Client: My target is the chemotaxis response regulator CheY from Alteromonadaceae: MDKLRPILVVDDVEAICTFICTVLQGNGYVHVDTAHDSAEVMSRVCRIDYQLILMDIKLPKVDGLELLSILHDEIPDAKIVMCSADTSEETVNLAYEIGAVGFLEKPVTPMSLLSLMERL

My starting nanobody is: QVQLVESGGGSVQAGGSLRLSCAASGSIFLHRVVGWFRQAPGKEREGVAALETLDGSTYYADSVKGRFTVSLDNAKNTVYLQMNSLKPEDTALYYCAALSLRGTDWDPPKDYAYWGQGTQVTVSA

Predicted starting complex, target first:
Amino acid sequence: MDKLRPILVVDDVEAICTFICTVLQGNGYVHVDTAHDSAEVMSRVCRIDYQLILMDIKLPKVDGLELLSILHDEIPDAKIVMCSADTSEETVNLAYEIGAVGFLEKPVTPMSLLSLMERL
Amino acid sequence: QVQLVESGGGSVQAGGSLRLSCAASGSIFLHRVVGWFRQAPGKEREGVAALETLDGSTYYADSVKGRFTVSLDNAKNTVYLQMNSLKPEDTALYYCAALSLRGTDWDPPKDYAYWGQGTQVTVSA
């Protein structure tokens, strides 16, 4: 991933957002934004062309897979990685079918996150 | 896939009322703005009313202000258009639509990414 292009981290738990941002910023990614619900995601993506969105499947009021579908349709240039504690083959396959380019098992570790960033 | 389904159209005499419904396949909060449009035969599609799902702000075309009301029922995941004091000139095919992520204005059709099939409203003199 380009260390100068913006990344969006989406999770309703602020401590998780802070952790992921700290790992990314500690590794040279200079522009990392957060969002805690779909309204904040929409506010962010209408103003900023993100290279990468790291998005929790479980979000307030909406399913993150439904949000993935809208984002894939409307901003196809953004790479989207889903985050979830549910790693069933069914859930992972559905995320990729909709348009995800990666999947992170929660809890996210610095190693799993940085390894993903190298593969993208 | 995002789907919007309108219902509630029909025939009514002038002065009457109808309520249109727009049901979304996913959460209505996936859509920042839900708008109502109409198209009469031989005319261009025009914005009628719209609602911002987050804060409930509403917008109306001048031709319908005071007569039409757009509202959201969170529990039913549905946006309504209440049409009162209907006139023959309100006769049209009515569409529900959702604003694109980059849409900036509530009333031009080009700013909307998802559309329902339409429901017919006919107002007799």
């Amino acid at each position: 991933m380009d260390k100068l292009r913006p990344i969006l981290v989406v999770d309703d738990v602020e401590a998780i957002c802070t952790f992921i941002c700290t790992v990314l910023q500690g590794n040279g990614y200079v522009h990392v934004d957060t969002a805690h619900d779909s309204a904040e995601v929409m506010s962010r993506v209408c103003r900023i062309d993100y290279q990468l969105i790291l998005m929790d499947i479980k979000l307030p009021k909406v399913d993150g897979l439904e949000l993935l579908s809208i984002l894939h349709d409307e901003i196809p240039d953004a790479k989207i990685v889903m985050c979830s504690a549910d790693t069933s083959e069914e859930t992972v396959n559905l995320a990729y079918e909709i348009g995800a380019v990666g999947f992170l098992e929660k809890p996210v570790t610095p190693m799993s996150l940085l390894s993903l960033m190298e593969r993208l | 896939q995002v789907q919007l389904v309108e219902s509630g159209g029909g025939s009514v005499q002038a002065g009457g009322s109808l309520r249109l419904s727009c049901a979304a396949s996913g959460s209505i909060f996936l859509h920042r703005v839900v708008g109502w449009f109409r198209q009469a035969p031989g005319k261009e599609r025009e914005g009628v009313a719209a609602l911002e799902t987050l804060d409930g702000s509403t917008y109306y075309a001048d031709s319908v202000k005071g007569r039409f009301t757009v509202s959201l029922d969170n529990a039913k995941n549905t946006v309504y258009l209440q049409m009162n004091s209907l006139k023959p000139e309100d006769t049209a095919l009515y569409y529900c639509a959702a604003l694109s992520l980059r849409g900036t204005d509530w009333d031009p059709p080009k700013d909307y990414a998802y559309w329902g099939q339409g429901t017919q409203v006919t107002v007799s003199a």

Where does it sit?

Consultant: On a mostly helical surface where hydrophobic target residues, including Met42, Val45, Val62, Leu67 and Ile70, lie among the acidic Asp49, Glu66, Asp73 and Glu74. Numbering is sequential along each chain, with no antibody scheme. All structures and binding effects here are computed, not measured.

Client: The binder's Leu30, in CDR1, rests against target Val62, Glu66, Leu67 and Ile70. Does Leu30→Glu leave binding intact?

Consultant: No, predicted binding is severely impaired. No reliable placement emerges, probably because a carboxylate suits neither the hydrophobic patch nor the target's nearby Glu66.

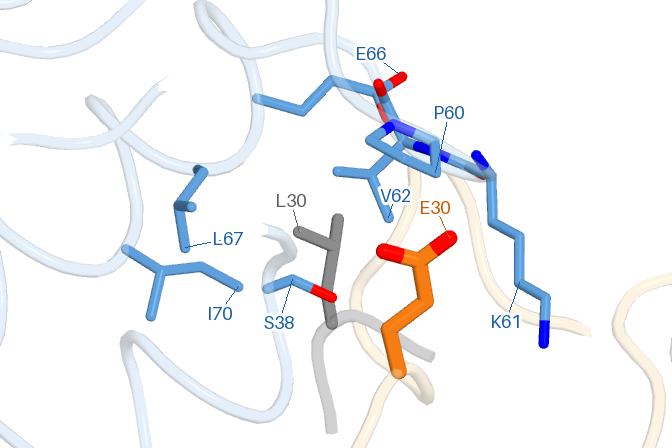
Leu30→Glu overlaid on the earlier pose, with the old side chain gray, the new one orange, and target residues including Val62, Glu66 and Ile70 blue. Only one of the repeated predictions is pictured each time, with dashes for its possible hydrogen bonds; the text follows the consensus of the predictions, so the two can differ.

Client: Our CDR3 Tyr114 touches and hydrogen-bonds to target Glu74. I need something at least as good as the working design. Does Tyr114→Val clear that bar?

Consultant: No, it is predicted to fall short. Its position is uncertain, but valine lacks the hydroxyl and reach that presumably serve this acidic edge.

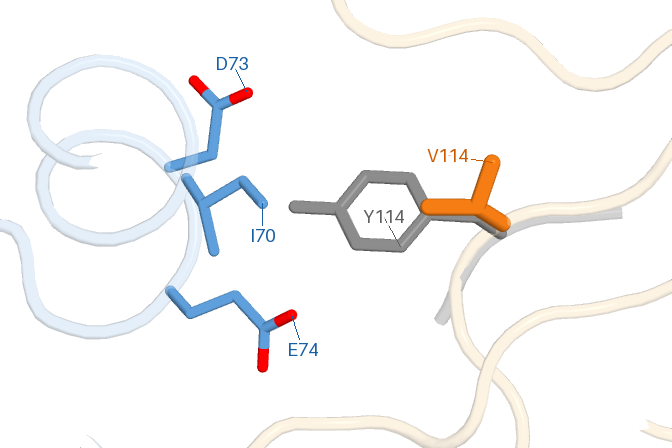
Tyr114→Val beside target Ile70, Asp73 and Glu74.

Client: Our CDR3 Leu101 contacts target Met42, Val45 and Glu74, its backbone hydrogen-bonding to that glutamate. Is the Leu101→Ile variant tighter or looser?

Consultant: Tighter, as modelled, so it becomes the working design. Isoleucine keeps those contacts and adds target Cys46 and Leu71, suggesting that its branching fits this hydrophobic surface better.

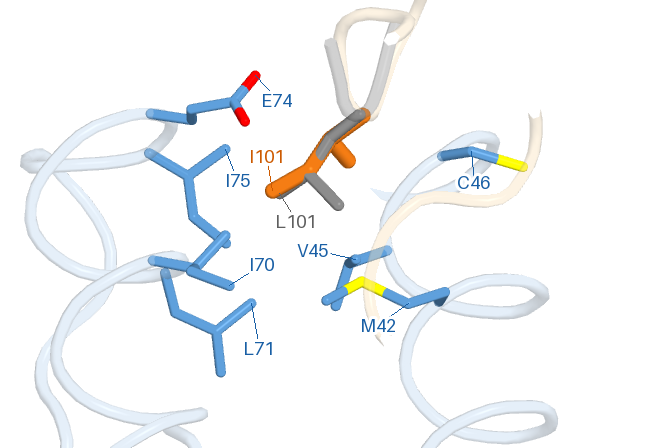
Leu101→Ile among target Met42, Val45, Cys46, Leu71 and Glu74.

Client: Our CDR1 Ser27 now hydrogen-bonds to target Glu66, while our CDR3 Ser100 grazes target Glu74. After Ser27→Tyr with Ser100→Thr, is binding more or less avid?

Consultant: Less avid, the prediction suggests. Tyrosine lies against target Val62 and Glu66 without the hydrogen bonds, and threonine stays peripheral. Losing those bonds may matter, but either mutation could be responsible.

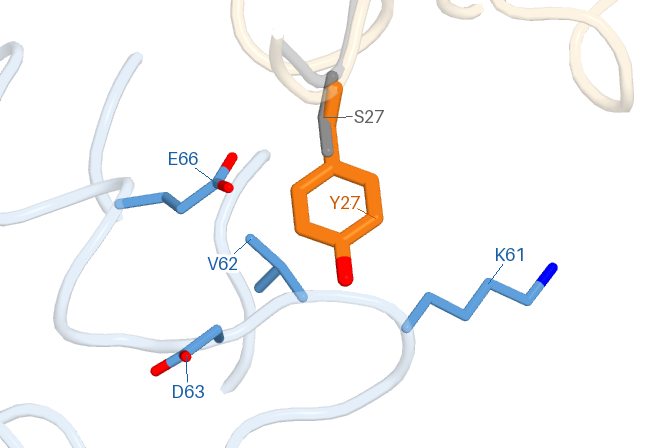
Ser27→Tyr near target Lys61, Val62 and Glu66.

Client: Does Ser100→Ile alone, at that glancing contact with target Glu74, enhance affinity?

Consultant: No, predicted affinity is greatly diminished, with no dependable binding arrangement. So faint a contact doesn't explain this; perhaps the loop cannot accommodate a branched side chain there.

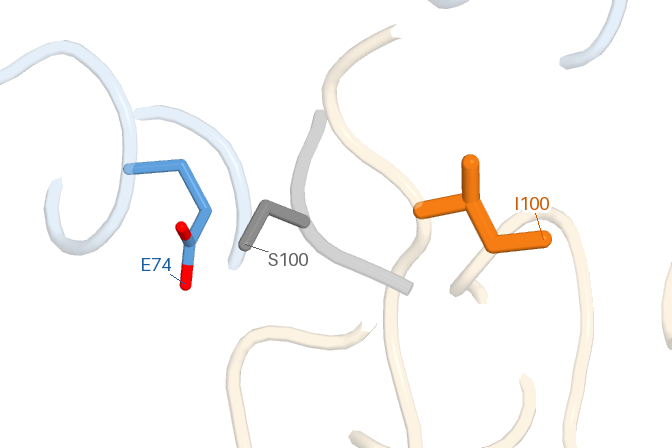
Ser100→Ile beside target Glu74.

Client: Our CDR3 Arg102 makes a salt bridge to target Asp49, touches Cys46 and hydrogen-bonds to Val45's backbone. Our Ser27 bonds to target Glu66. Does Ser27→Val with Arg102→Ser preserve binding?

Consultant: No, computed binding suffers badly, and the complex is poorly defined. Valine has no hydroxyl and serine no charge, so lost polar interactions are plausible causes, though their shares are unknown.

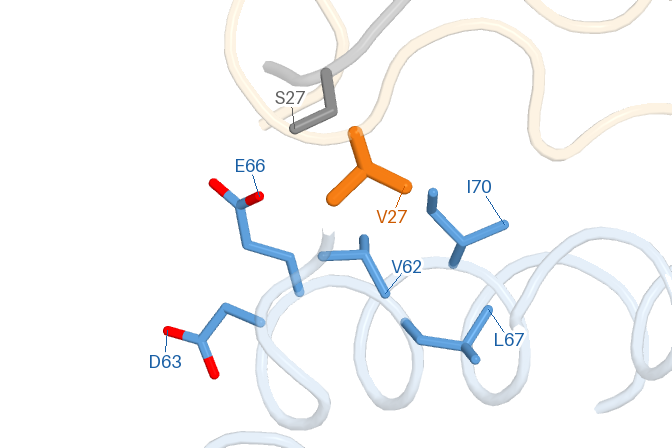
Ser27→Val near target Val62, Asp63 and Glu66.

Client: Our CDR3 Ala113 just brushes target Glu74. Does Ala113→Leu at least match the working design?

Consultant: No, it falls short in the prediction. Leucine makes fuller contact with Glu74, but our Tyr114 loses its hydrogen bond there, our Ile101 leaves target Leu71, and our Arg32 leaves target Met42. The added bulk may shift the interface.

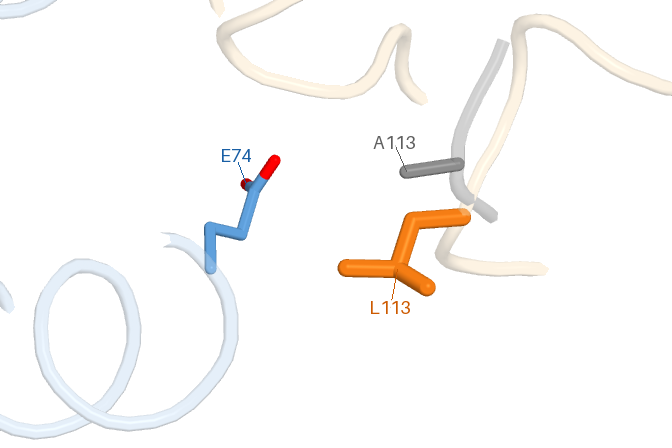
Ala113→Leu next to target Glu74.

Client: Our Leu30 covers the patch around target Leu67, and our Tyr114 now hydrogen-bonds to target Asp73 and Glu74. Is Leu30→Glu with Tyr114→Asn tighter or looser?

Consultant: Much looser by prediction, without a credible docked position. Leu30→Glu was already very damaging alone, so this says little about asparagine.

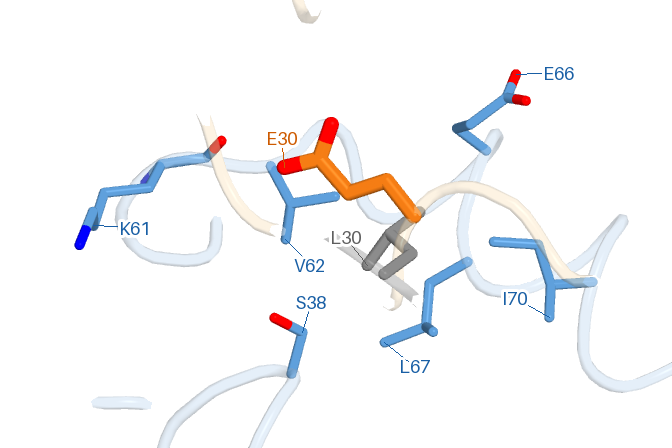
Leu30→Glu facing target Val62, Glu66, Leu67 and Ile70.

Client: After Leu30→Ala, on that same patch, does the nanobody bind more or less avidly?

Consultant: Apparently neither; modelled binding looks about unchanged, and the working design keeps leucine. Alanine retains target Val62 and Glu66 but misses Leu67 and Ile70. Our Phe29 gains a backbone hydrogen bond to target Ser38, which may compensate.

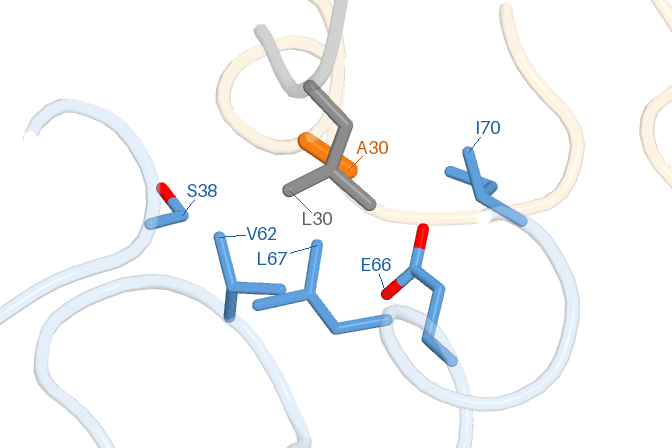
Leu30→Ala with target Ser38, Val62, Glu66 and Leu67.

Client: Does Leu30→Tyr on that patch, with Arg102→Lys at the bridge to target Asp49, enhance affinity?

Consultant: No, expected affinity drops sharply. Tyrosine keeps leucine's contacts and adds hydrogen bonds to target Glu66 and the Asp63 backbone. Lysine keeps the bridge and hydrogen bond but loses target Cys46. These contacts don't account for so large a drop.

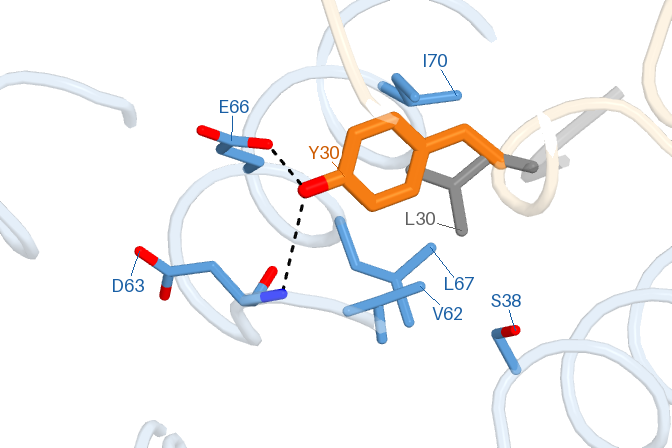
Leu30→Tyr among target Val62, Asp63, Glu66 and Ile70.

Client: Our CDR1 Gly26 skims target Glu66, and our CDR2 Leu54 leans on target Ala39. Does Gly26→Tyr with Leu54→Val leave binding intact?

Consultant: Yes, predicted binding is essentially untouched, and neither mutation is carried forward. Tyrosine settles against target Glu66 and Ile70, while valine hardly reaches Ala39 and our Ile101 loses target Leu71. Gains and losses may cancel.

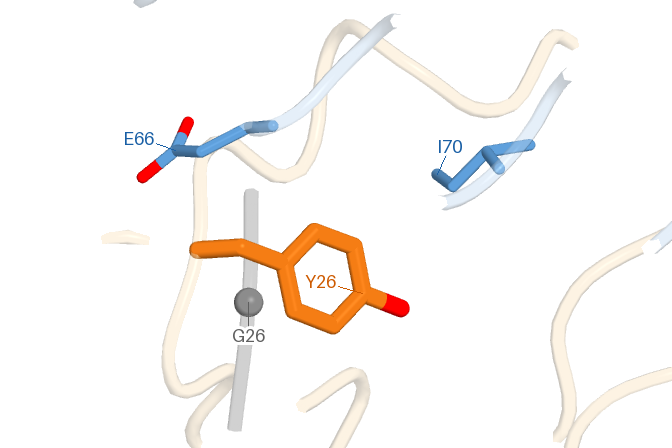
Gly26→Tyr beside target Glu66 and Ile70.

Client: Our Val34 in CDR1 and Pro108 in CDR3 have no persistent contact with CheY. Does Val34→Ile with Pro108→Ser meet the working design's standard?

Consultant: Yes, and it is predicted to surpass it, so both are kept. Neither new residue consistently touches CheY, but our Phe29 gains a backbone hydrogen bond to target Ser38. One or both may act indirectly through loop shape.

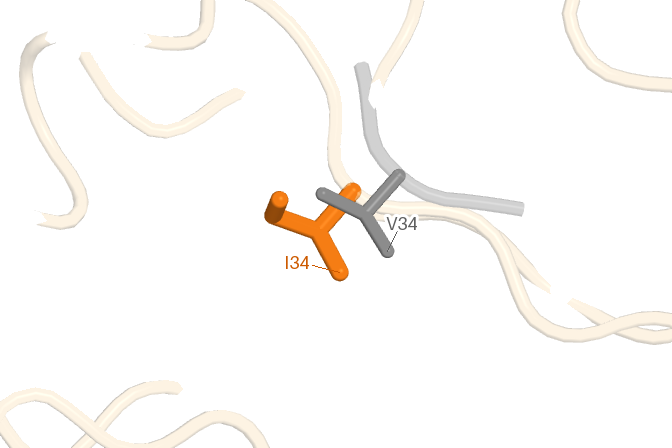
Val34→Ile, with no target residue close enough to draw.

Client: Our Arg102 still pairs with target Asp49; our Tyr114 bonds to target Asp73 and touches Glu74. Is Arg102→Lys with Tyr114→Asn tighter or looser?

Consultant: Looser, as computed. Lysine keeps the salt bridge and engages target Cys46 and the Val45 backbone, whereas asparagine makes no lasting contact. That points toward the missing tyrosine, without isolating it.

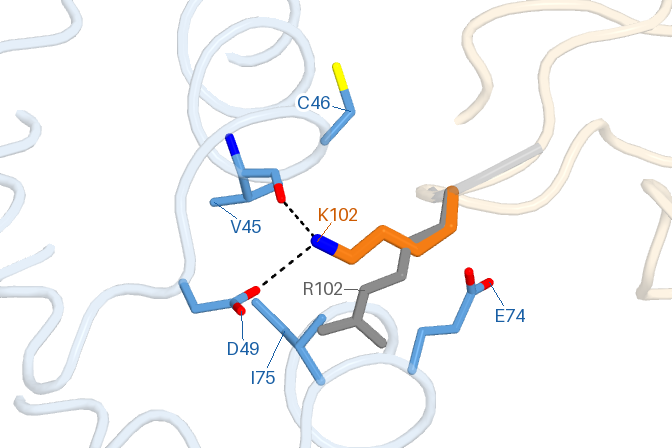
Arg102→Lys near target Val45, Cys46 and Asp49.

Client: In CDR1, Leu30 still covers target Val62, Glu66, Leu67 and Ile70, while our Arg32 lies against target Met42. After Leu30→Tyr with Arg32→Lys, is binding more or less avid?

Consultant: Far less avid in the prediction, with no trustworthy orientation. Both variants carrying Tyr30 fare badly, hinting that the ring is too bulky, but each includes another mutation.

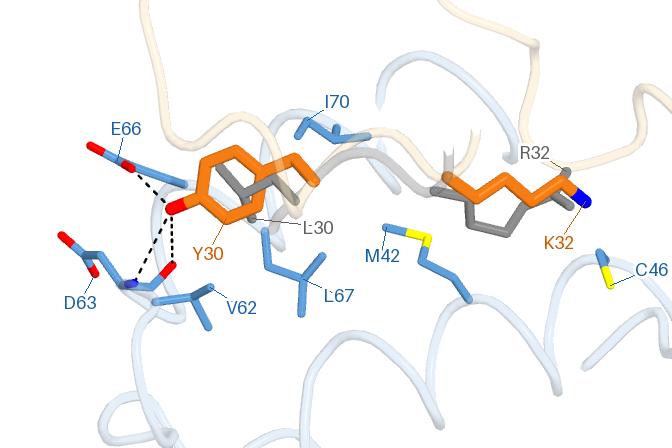
Leu30→Tyr and Arg32→Lys with target Met42, Val62, Glu66 and Ile70.

Client: Our Leu54 contacts target Ala39. Does the Leu54→Glu variant show enhanced affinity?

Consultant: Yes, predicted affinity is enhanced, and Glu54 joins the working design. It still touches Ala39, so the contacts don't explain the gain. A polar side chain may simply suit this spot better.

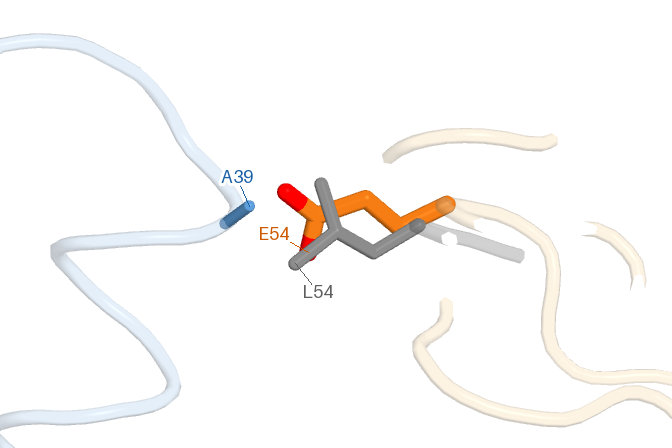
Leu54→Glu beside target Ala39.

Client: Back at the leucine covering target Val62, Glu66, Leu67 and Ile70, does Leu30→Asp leave binding intact?

Consultant: No, modelled binding is heavily impaired. Aspartate loses Val62 and puts negative charge close to target Glu66. Repulsion and the cost of burying charge probably outweigh a new backbone hydrogen bond from our Ser27 to that glutamate.

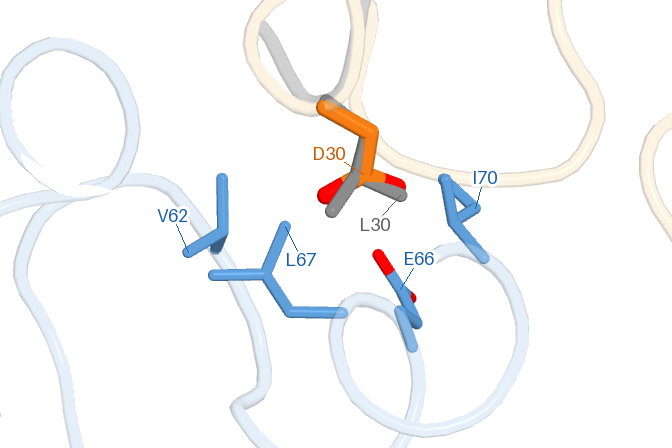
Leu30→Asp among target Val62, Glu66, Leu67 and Ile70.

Client: Our CDR1 Phe29 lies along target Lys61, its backbone bonding to target Ser38. Is Phe29→Asp at least as good as the working design?

Consultant: No, it is expected to bind less well. Aspartate only grazes target Ser38, Lys61 and Val62, and our Ser27 loses target Val62, although our Ile101 gains target Ile70. The ring's broad contact seems more useful than an opposite charge near that lysine.

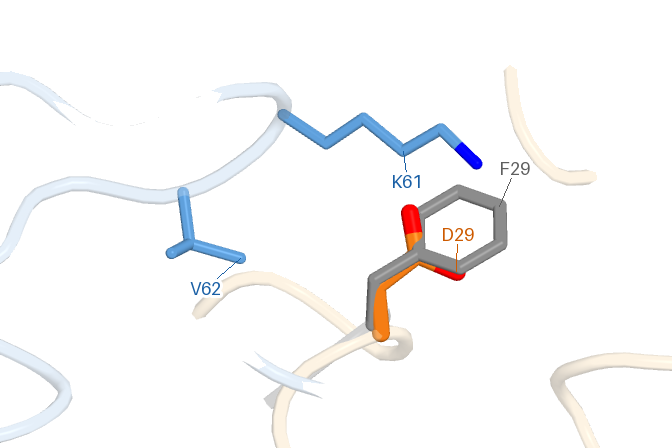
Phe29→Asp near target Lys61 and Val62.

Client: Which design is best overall?

Consultant: The one carrying Val34→Ile, Leu54→Glu, Leu101→Ile and Pro108→Ser, predicted to bind far better than the start: QVQLVESGGGSVQAGGSLRLSCAASGSIFLHRVIGWFRQAPGKEREGVAALETEDGSTYYADSVKGRFTVSLDNAKNTVYLQMNSLKPEDTALYYCAALSIRGTDWDSPKDYAYWGQGTQVTVSA

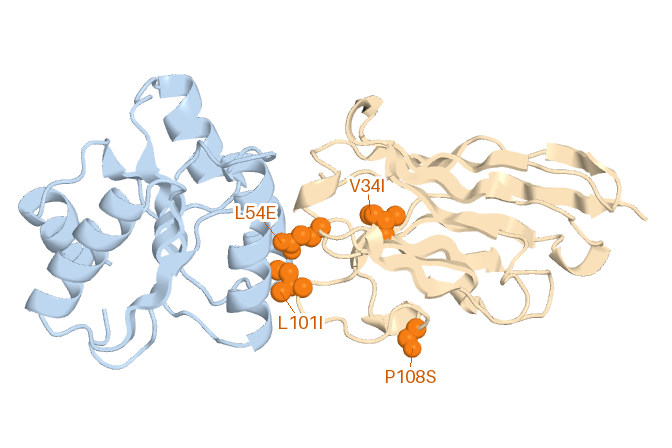
The final complex, with the target pale blue, the binder pale orange, and side chains that differ from the start as orange spheres.

Client: What does this target want from a binder?

Consultant: The predictions favor aliphatic side chains on the hydrophobic patches: binder Ile101 against target Met42, Val45, Cys46 and Leu71, and binder Leu30 against target Val62, Leu67 and Ile70, where alanine is also tolerated. Around these, they favor binder Arg102's positive charge at target Asp49, Tyr114's long hydrogen-bonding side chain at target Asp73, and Phe29's ring at target Lys61.

They also favor binder Glu54, the Ile34 and Ser108 pair, and keeping serine at 27 and 100, though the evidence at 27 and 102 comes only from paired mutations. They argue against acids at binder positions 29 and 30, added bulk at 100 and 113, shortening Tyr114, and probably tyrosine at 30.